# Nanobody substitutions against uracil phosphoribosyltransferase

The site on uracil phosphoribosyltransferase posed a mixed chemical problem: leucines and aromatic rings lay among arginines and acidic side chains. A nanobody had to cover the nonpolar surface while accommodating charges of both signs. All structures and binding outcomes here came from computation, with no experimental measurement.

Target sequence: MELHVLNHPLVEHKLTVLRDKNTPSSIFRELVSELVMLEAYEATRNLSVVAAPIETPVAPMTGKKLAEPRPIIVPVLRAGLGMLDGMTRLMPTAEVGFLGMKRDEEHPTQQVTYANRLPEDLSGRQCFLIDPMLATGGTLVAATHYLAERGAKDVTAINIIAAPEGIKYVEEHIDPSIEFKVVVCAVDEKLNDKCYIVPGLGDAGDRLYGVID

Starting nanobody: QVQLQESGGGLVQAGGSLRLSCAASEHNVVLLIMGWFRQAPGKEREFVAAIDLVEEEIYYADSVKGRFTISRDNAKRTQYLQMSSLKPEDTAVYYCAASKYYSKYWRPDDYQYWGQGTQVTVSS

Modelled complex:
Amino acid sequence: MELHVLNHPLVEHKLTVLRDKNTPSSIFRELVSELVMLEAYEATRNLSVVAAPIETPVAPMTGKKLAEPRPIIVPVLRAGLGMLDGMTRLMPTAEVGFLGMKRDEEHPTQQVTYANRLPEDLSGRQCFLIDPMLATGGTLVAATHYLAERGAKDVTAINIIAAPEGIKYVEEHIDPSIEFKVVVCAVDEKLNDKCYIVPGLGDAGDRLYGVID
Amino acid sequence: QVQLQESGGGLVQAGGSLRLSCAASEHNVVLLIMGWFRQAPGKEREFVAAIDLVEEEIYYADSVKGRFTISRDNAKRTQYLQMSSLKPEDTAVYYCAASKYYSKYWRPDDYQYWGQGTQVTVSS
């Protein structure tokens, strides 16, 4: 497993404003998009390209375009949706599929991962799982293995902040046959007793959309 | 840039029907919520209906439940509001709206993209 922690003054500045409890949801959403674009720049260094003949207003040239098959962006519902704008601004031609959790109707005390608009065959695809928080790591492991069941072997997780406990859990439980990377803006001190990241930024869903009531 | 254009407004007698359309321009933005709002003169913009494009759930204001139906043709980037059993109090400018954030579907302030509006007038 590879772990990439961004180290950049603009990332540090934007993350500081994002963490501030007084930052309103509208600014929080914009900062998430900005930080995700910076993370995606780092996370996409190994995207495949092919030659693309073009004409500039001055001359013909051979440029480069993203190769087929397109990368796939996979938000983990619902908080991961807040990161989607930043990803698609950087990769507008990428395919998008969604992962969520629901109760198992045959075993109501259990949860299962479900997909919406995700291709059935992910072999040969570069997959980008997006979720703002890598807290316990359980969701990230389940999501990654779900993609692997559809043939994915190249999975990059993009999170804003992570706890050390979650990073350790993911490293220990991700199938080693999967080429797996994690890109984050920061690794924080720990999880608290409620599994919140400390110092963290609070509940990402609440910060993105306000408390639902 | 996402541009929304409503059509299908007009004058109709009470008890009649209209179908509003909202076409979105070709764009690279993934839209998560599509909605309809309306505004009568001197009143605040009011929620009518919305589609959650992620979970495919549909919501209606209480005042229009059972009379209005929202639907969408994803291939054409077009949503529709079928209005039936129209009443004079349904008279308003109807606006199509869209959000790239997964936010409160009933709040106008949570939508980033708006159409110009289409007038619906229901005569008694």

Numbering runs sequentially along each chain and follows no antibody scheme. Each mutant was built from and compared with the reference, the best design up to that point.

## 1. N28T + Y101F + Y102W

In CDR1, Asn28 lay against target Pro92. In CDR3, Tyr101 touched target Arg29 and hydrogen-bonded to Glu30, while Tyr102 rested on target Arg78, Leu81 and Tyr209. Predicted binding was stronger, and this mutant became the reference.

Thr28 and Trp102 kept the same partners, Phe101 met target Arg29 and Asp85 without the hydrogen bond, and binder Leu53 gained a backbone hydrogen bond to target Arg117. The broader indole may have covered its patch better, but no substitution could be credited individually.

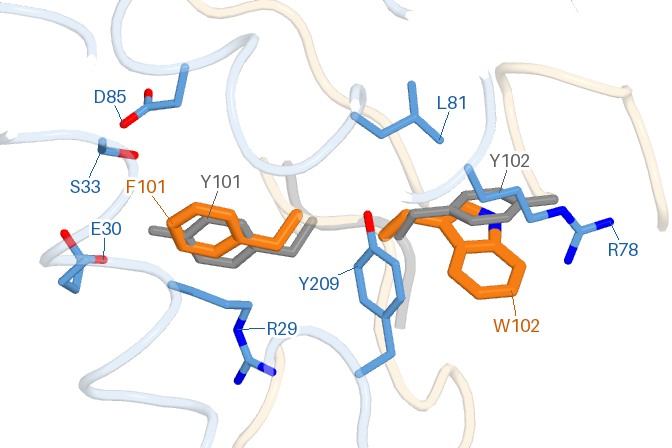
Y101F and Y102W near target Arg29, Glu30, Arg78, Leu81 and Tyr209, with old side chains gray, new ones orange and target residues blue. Dashes in these pictures mark polar contacts in a single prediction; the description keeps to bonds found in a majority of the models.

## 2. V54F

Val54 in CDR2 nestled against target Leu77, Leu81 and Phe98, with a backbone hydrogen bond to Asn116. Computed binding fell sharply. The mutant could not be placed reliably, perhaps because a phenyl ring exceeded the available space.

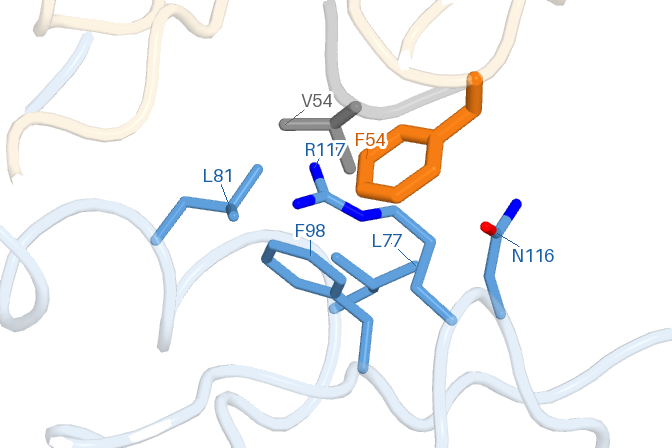
V54F beside target Leu77, Leu81 and Phe98.

## 3. E55M

Glu55 in CDR2 formed a salt bridge with target Arg78 in this reference. The mutant was less likely to bind, by the model. Methionine only grazed target Leu77, Arg78 and Tyr114, and binder Glu56 lost its salt bridge to target Arg117. Such light contact probably could not replace charge pairing.

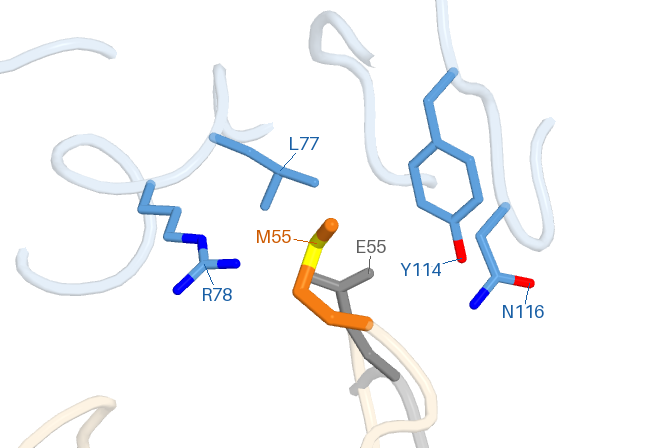
E55M near target Leu77, Arg78 and Tyr114.

## 4. V30Y

Val30 in CDR1 touched target Leu84. Computed binding went up, and Tyr30 was carried forward. The ring kept that contact and reached target Thr88, Val96 and Phe98, apparently covering a largely nonpolar surface beyond valine's reach. Binder Lys100 also gained a salt bridge to target Glu30.

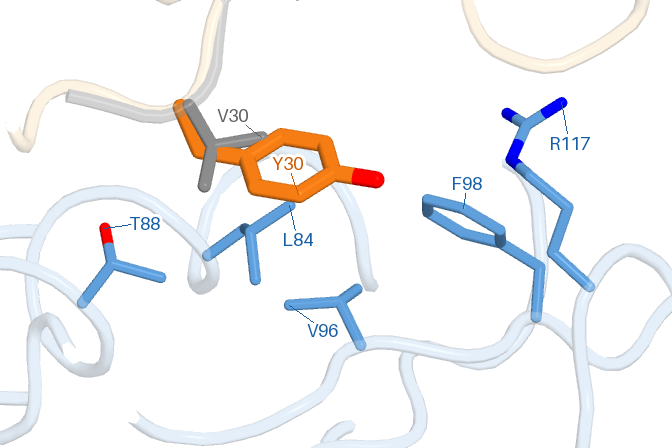
V30Y among target Leu84, Thr88, Val96 and Phe98.

## 5. Y30V + I58T + F101N

Tyr30 covered the target's Leu84 patch, Ile58 in CDR2 had no consistent partner, and Phe101 now lay against target Arg29 and Glu30. Predicted binding was much weaker.

Val30 retained only Leu84, Asn101 only Arg29, and Thr58 stayed unengaged. Binder Val54, Lys100 and Asp110 lost their bonds to target Arg117, Glu30 and Arg29, respectively. Undoing V30Y probably explained part of the drop.

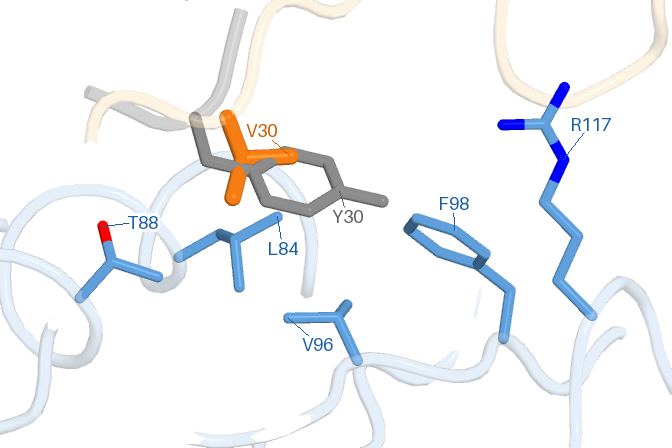
Y30V against target Leu84, Thr88, Val96 and Phe98.

## 6. Y30V + F101T + S103R

Tyr30 and Phe101 sat on the same target patches, while Ser103 in CDR3 brushed target Arg29 and Tyr209. The model rated this mutant far less likely to bind.

Val30 again reached only Leu84, and Thr101 made no lasting contact. Arg103 lay against target Tyr209 and hydrogen-bonded to its backbone, but approached the like charge of Arg29. Binder Leu32 gained target Phe98, while the backbone bonds to target Arg117 and the bridge to Glu30 disappeared. Lost ring contacts and repulsion may both have contributed.

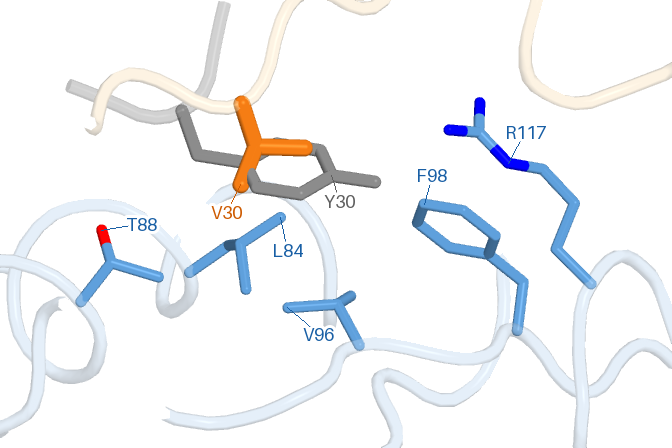
Y30V near target Leu84, Val96 and Phe98.

## 7. L53F + K100F + S103D

Leu53 in CDR2 made a backbone hydrogen bond to target Arg117. Lys100 in CDR3 paired with target Glu30 and Asp85, close to the positive Arg89, and Ser103 skimmed target Arg29 and Tyr209. Computed binding dropped steeply, and no dependable pose emerged. Removing the lysine's salt bridges was a plausible cause, though not an isolated one.

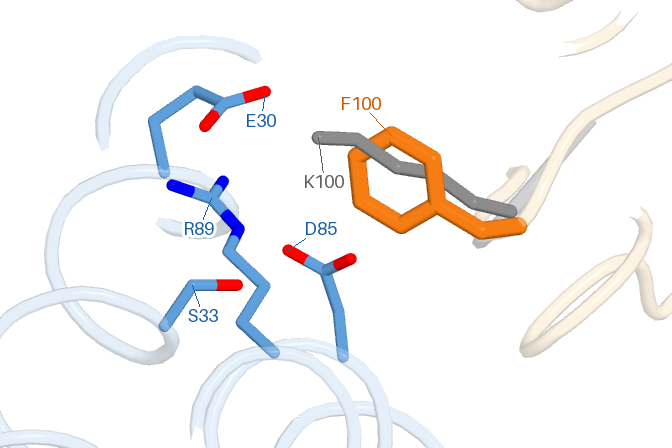
K100F laid onto the reference pose, near target Glu30, Asp85 and Arg89.

## 8. F101V

Phe101 lay across target Arg29 and Glu30. Predicted binding weakened. Valine touched target Arg29 and Tyr209 but left Glu30. Although binder Glu55 gained a hydrogen bond to target Asn116, the salt bridges of binder Lys100 and Asp110 to Glu30 and Arg29 were lost, as was Val54's backbone bond to target Arg117. The ring may have helped position the surrounding loop.

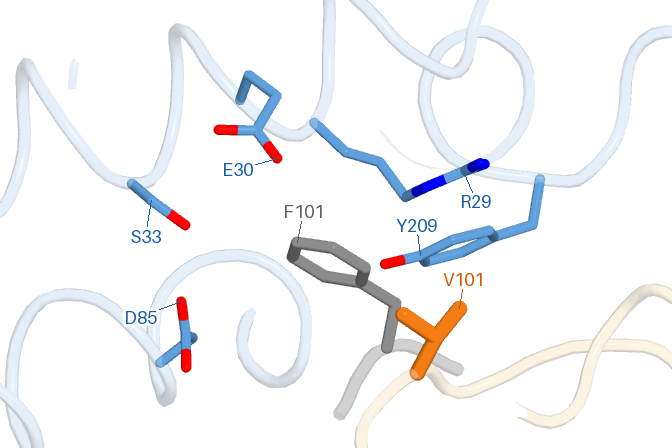
F101V beside target Arg29, Glu30 and Tyr209.

## 9. E57D

Glu57 in CDR2 made only glancing contact with target Arg78. Computed binding was essentially unchanged, and the reference stood. The shorter aspartate had no regular partner, suggesting that the original contact mattered little.

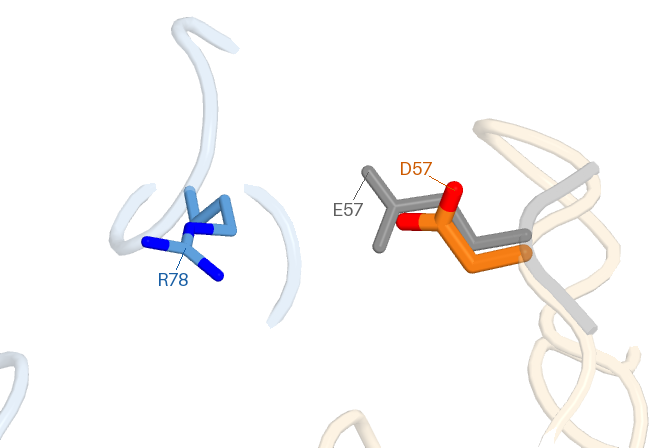
E57D near target Arg78.

## 10. L32F

Leu32 in CDR1 rested on target Leu81. By the model, binding became far less likely. No trustworthy pose was found, so the cause was uncertain, but a rigid ring may have crowded this close contact.

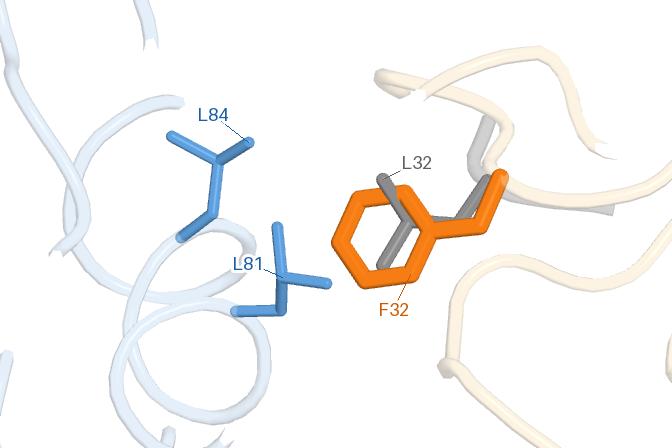
L32F beside target Leu81 and Leu84.

## 11. S103V

Ser103 scarcely reached target Arg29 and Tyr209. Predicted binding strengthened, making this mutant the reference. Valine settled against Arg29, probably using the arginine's hydrocarbon stem as a nonpolar surface. Binder Arg107 also gained a salt bridge with target Asp213.

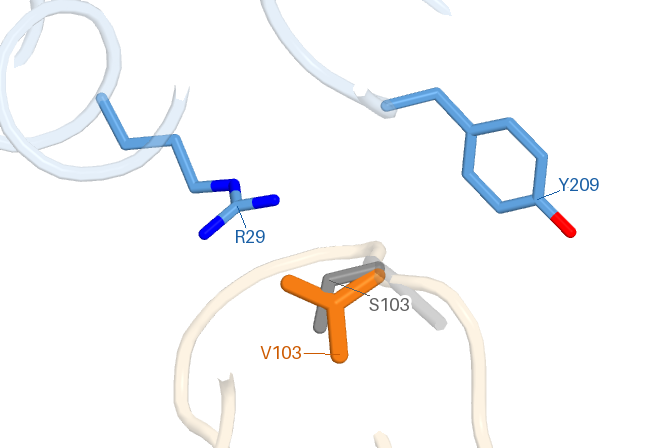
S103V near target Arg29 and Tyr209.

## 12. K104E

Lys104 in CDR3 lay along target Tyr209 and hydrogen-bonded to the backbone of Gly210. Computed binding went down. Glutamate held neither contact, probably because it is shorter and cannot donate a hydrogen bond to a backbone carbonyl.

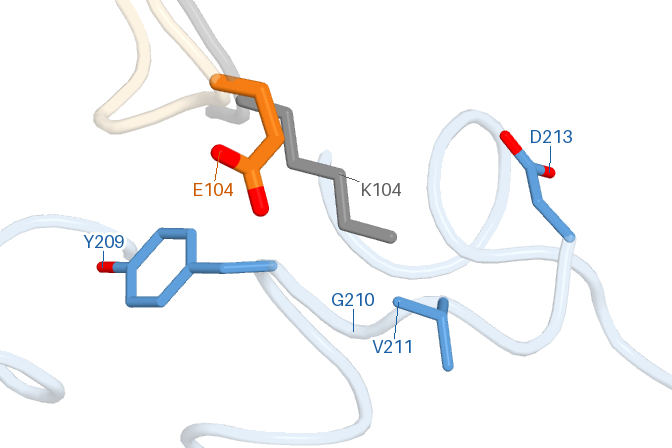
K104E near target Tyr209, Gly210 and Asp213.

## 13. W102M

Trp102 covered target Arg78, Leu81 and Tyr209. The model judged the mutant less likely to bind. Methionine touched the same residues, so the partners alone did not explain the result. A broad, rigid ring may have fitted them better than a flexible chain.

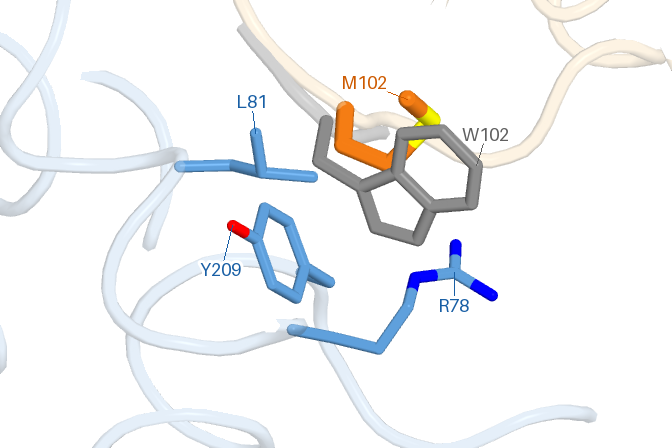
W102M among target Arg78, Leu81 and Tyr209.

## 14. F101D

Phe101 rested on target Arg29 and Glu30. Predicted binding was far weaker. Aspartate formed a salt bridge with Arg29, but the pose shifted. Binder Val54 lost its backbone bonds to target Asn116 and Arg117, and Lys100 its bridge to target Glu30. The new charge pair apparently could not replace the ring, and the nearby target acids may have repelled the aspartate.

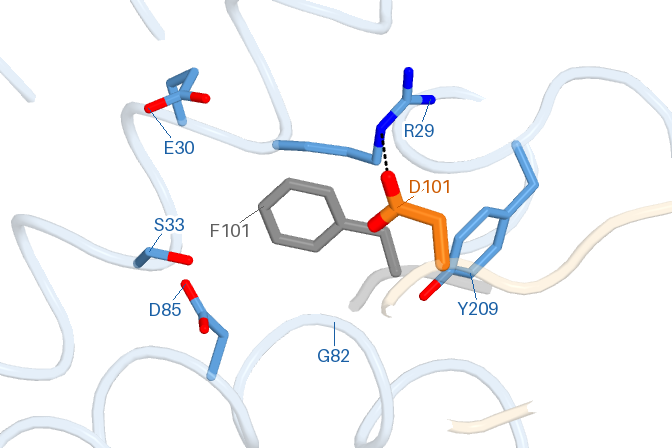
F101D near target Arg29, Glu30 and Asp85.

## 15. K100F + F101H + V103I

Lys100 bridged target Glu30 and Asp85, Phe101 touched target Arg29 and Glu30, and Val103 also met Arg29. Computed binding went down a long way.

Phe100 touched Asp85 without any charge pairing, His101 kept only Arg29, and Ile103 lost steady contact. Binder Val54, Arg107 and Asp110 lost their bonds to target Arg117, Asp213 and Arg29, respectively. Leaving the target's acids unpaired probably hurt, though the effects could not be separated.

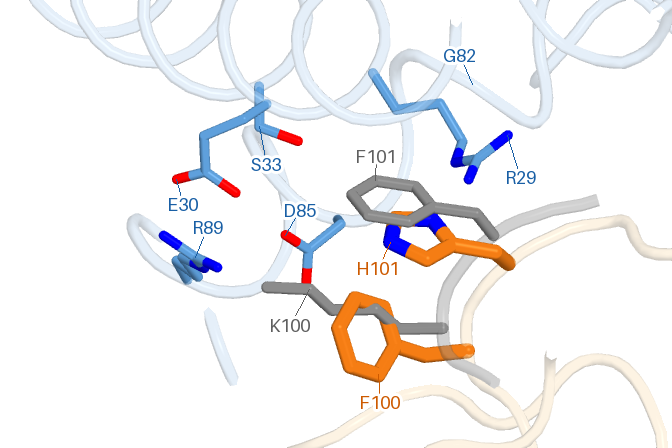
K100F and F101H near target Arg29, Glu30, Asp85 and Arg89.

## 16. T28A + Y30H + L53E

Thr28 touched target Pro92, Tyr30 covered the target's Leu84 patch, and Leu53 made its backbone bond to target Arg117. This mutant was much less likely to bind, by the model, and had no reliable pose. A smaller, more polar ring at position 30 may have suited the patch poorly, but any of the substitutions could have contributed.

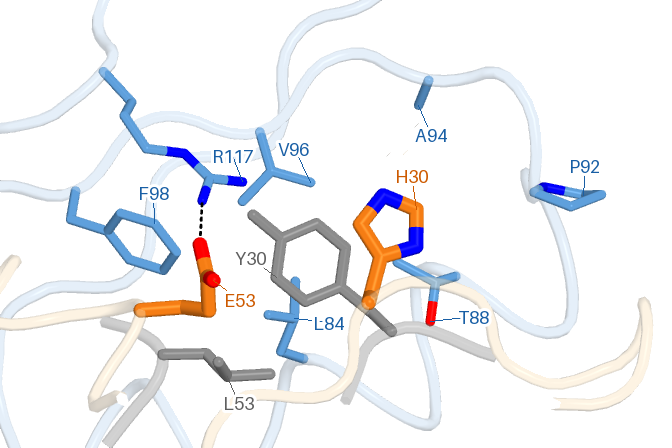
Y30H and L53E near target Leu84, Val96, Phe98 and Arg117.

## 17. T28N + W102Y + V103N

Thr28 met target Pro92, Trp102 lay on target Arg78, Leu81 and Tyr209, and Val103 touched target Arg29. Predicted binding was weaker.

Asn28 and Tyr102 kept the same partners, while Asn103 only brushed Tyr209. Binder Val54, Phe101 and Arg107 lost their links to target Arg117, Glu30 and Asp213, respectively. Losing valine's nonpolar contact was one possible cause.

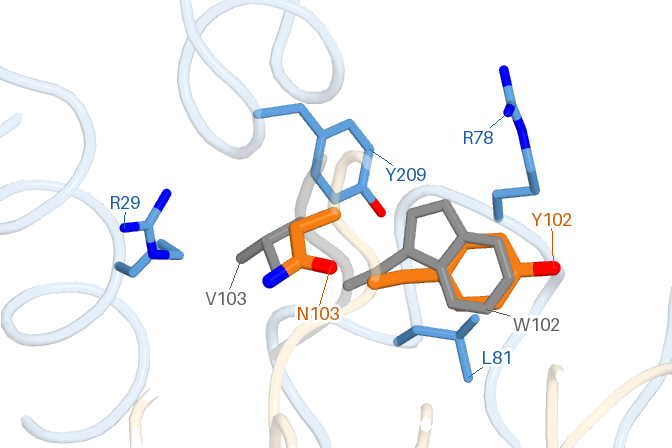
W102Y and V103N near target Arg29, Arg78, Leu81 and Tyr209.

## What the predictions favored

The best design was mutant 11, carrying N28T + V30Y + Y101F + Y102W + S103V. Its modelled interface was confident, and its predicted binding was far stronger than the starting nanobody's.

Final nanobody: QVQLQESGGGLVQAGGSLRLSCAASEHTVYLLIMGWFRQAPGKEREFVAAIDLVEEEIYYADSVKGRFTISRDNAKRTQYLQMSSLKPEDTAVYYCAASKFWVKYWRPDDYQYWGQGTQVTVSS

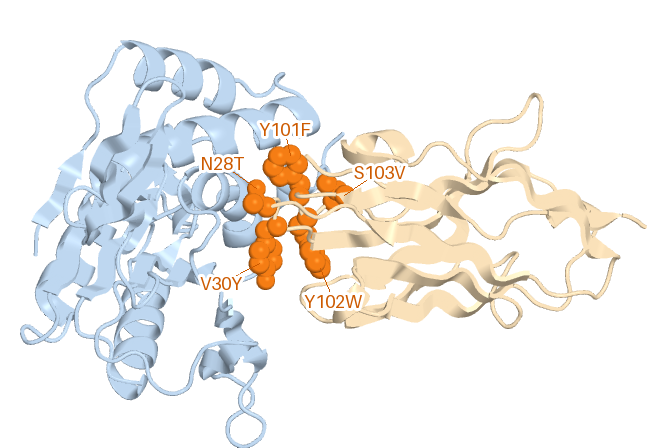
The final complex, with the target pale blue, the binder pale orange and side chains differing from the start as orange spheres.

The predictions favored aromatic rings on the broad surfaces: binder Tyr30 over target Leu84, Thr88, Val96 and Phe98, Phe101 across target Arg29 and Glu30, and Trp102 on target Arg78, Leu81 and Tyr209. Aliphatic side chains suited binder positions 32 and 54, against target Leu81, and valine suited position 103, against target Arg29.

Among the charged binder residues, the model preferred Glu55 near target Arg78 and Tyr114, and Lys104 at target Tyr209 and Gly210. Lys100 paired with target Glu30 and Asp85, though it was never replaced alone. Binder Glu56, Arg107 and Asp110 supplied further salt bridges, and the CDR2 backbone bonded to target Asn116 and Arg117.

The predictions argued against phenylalanine at binder positions 32 and 54, giving up the rings at 30, 101 and 102, methionine at 55, and an acid at 101 or 104.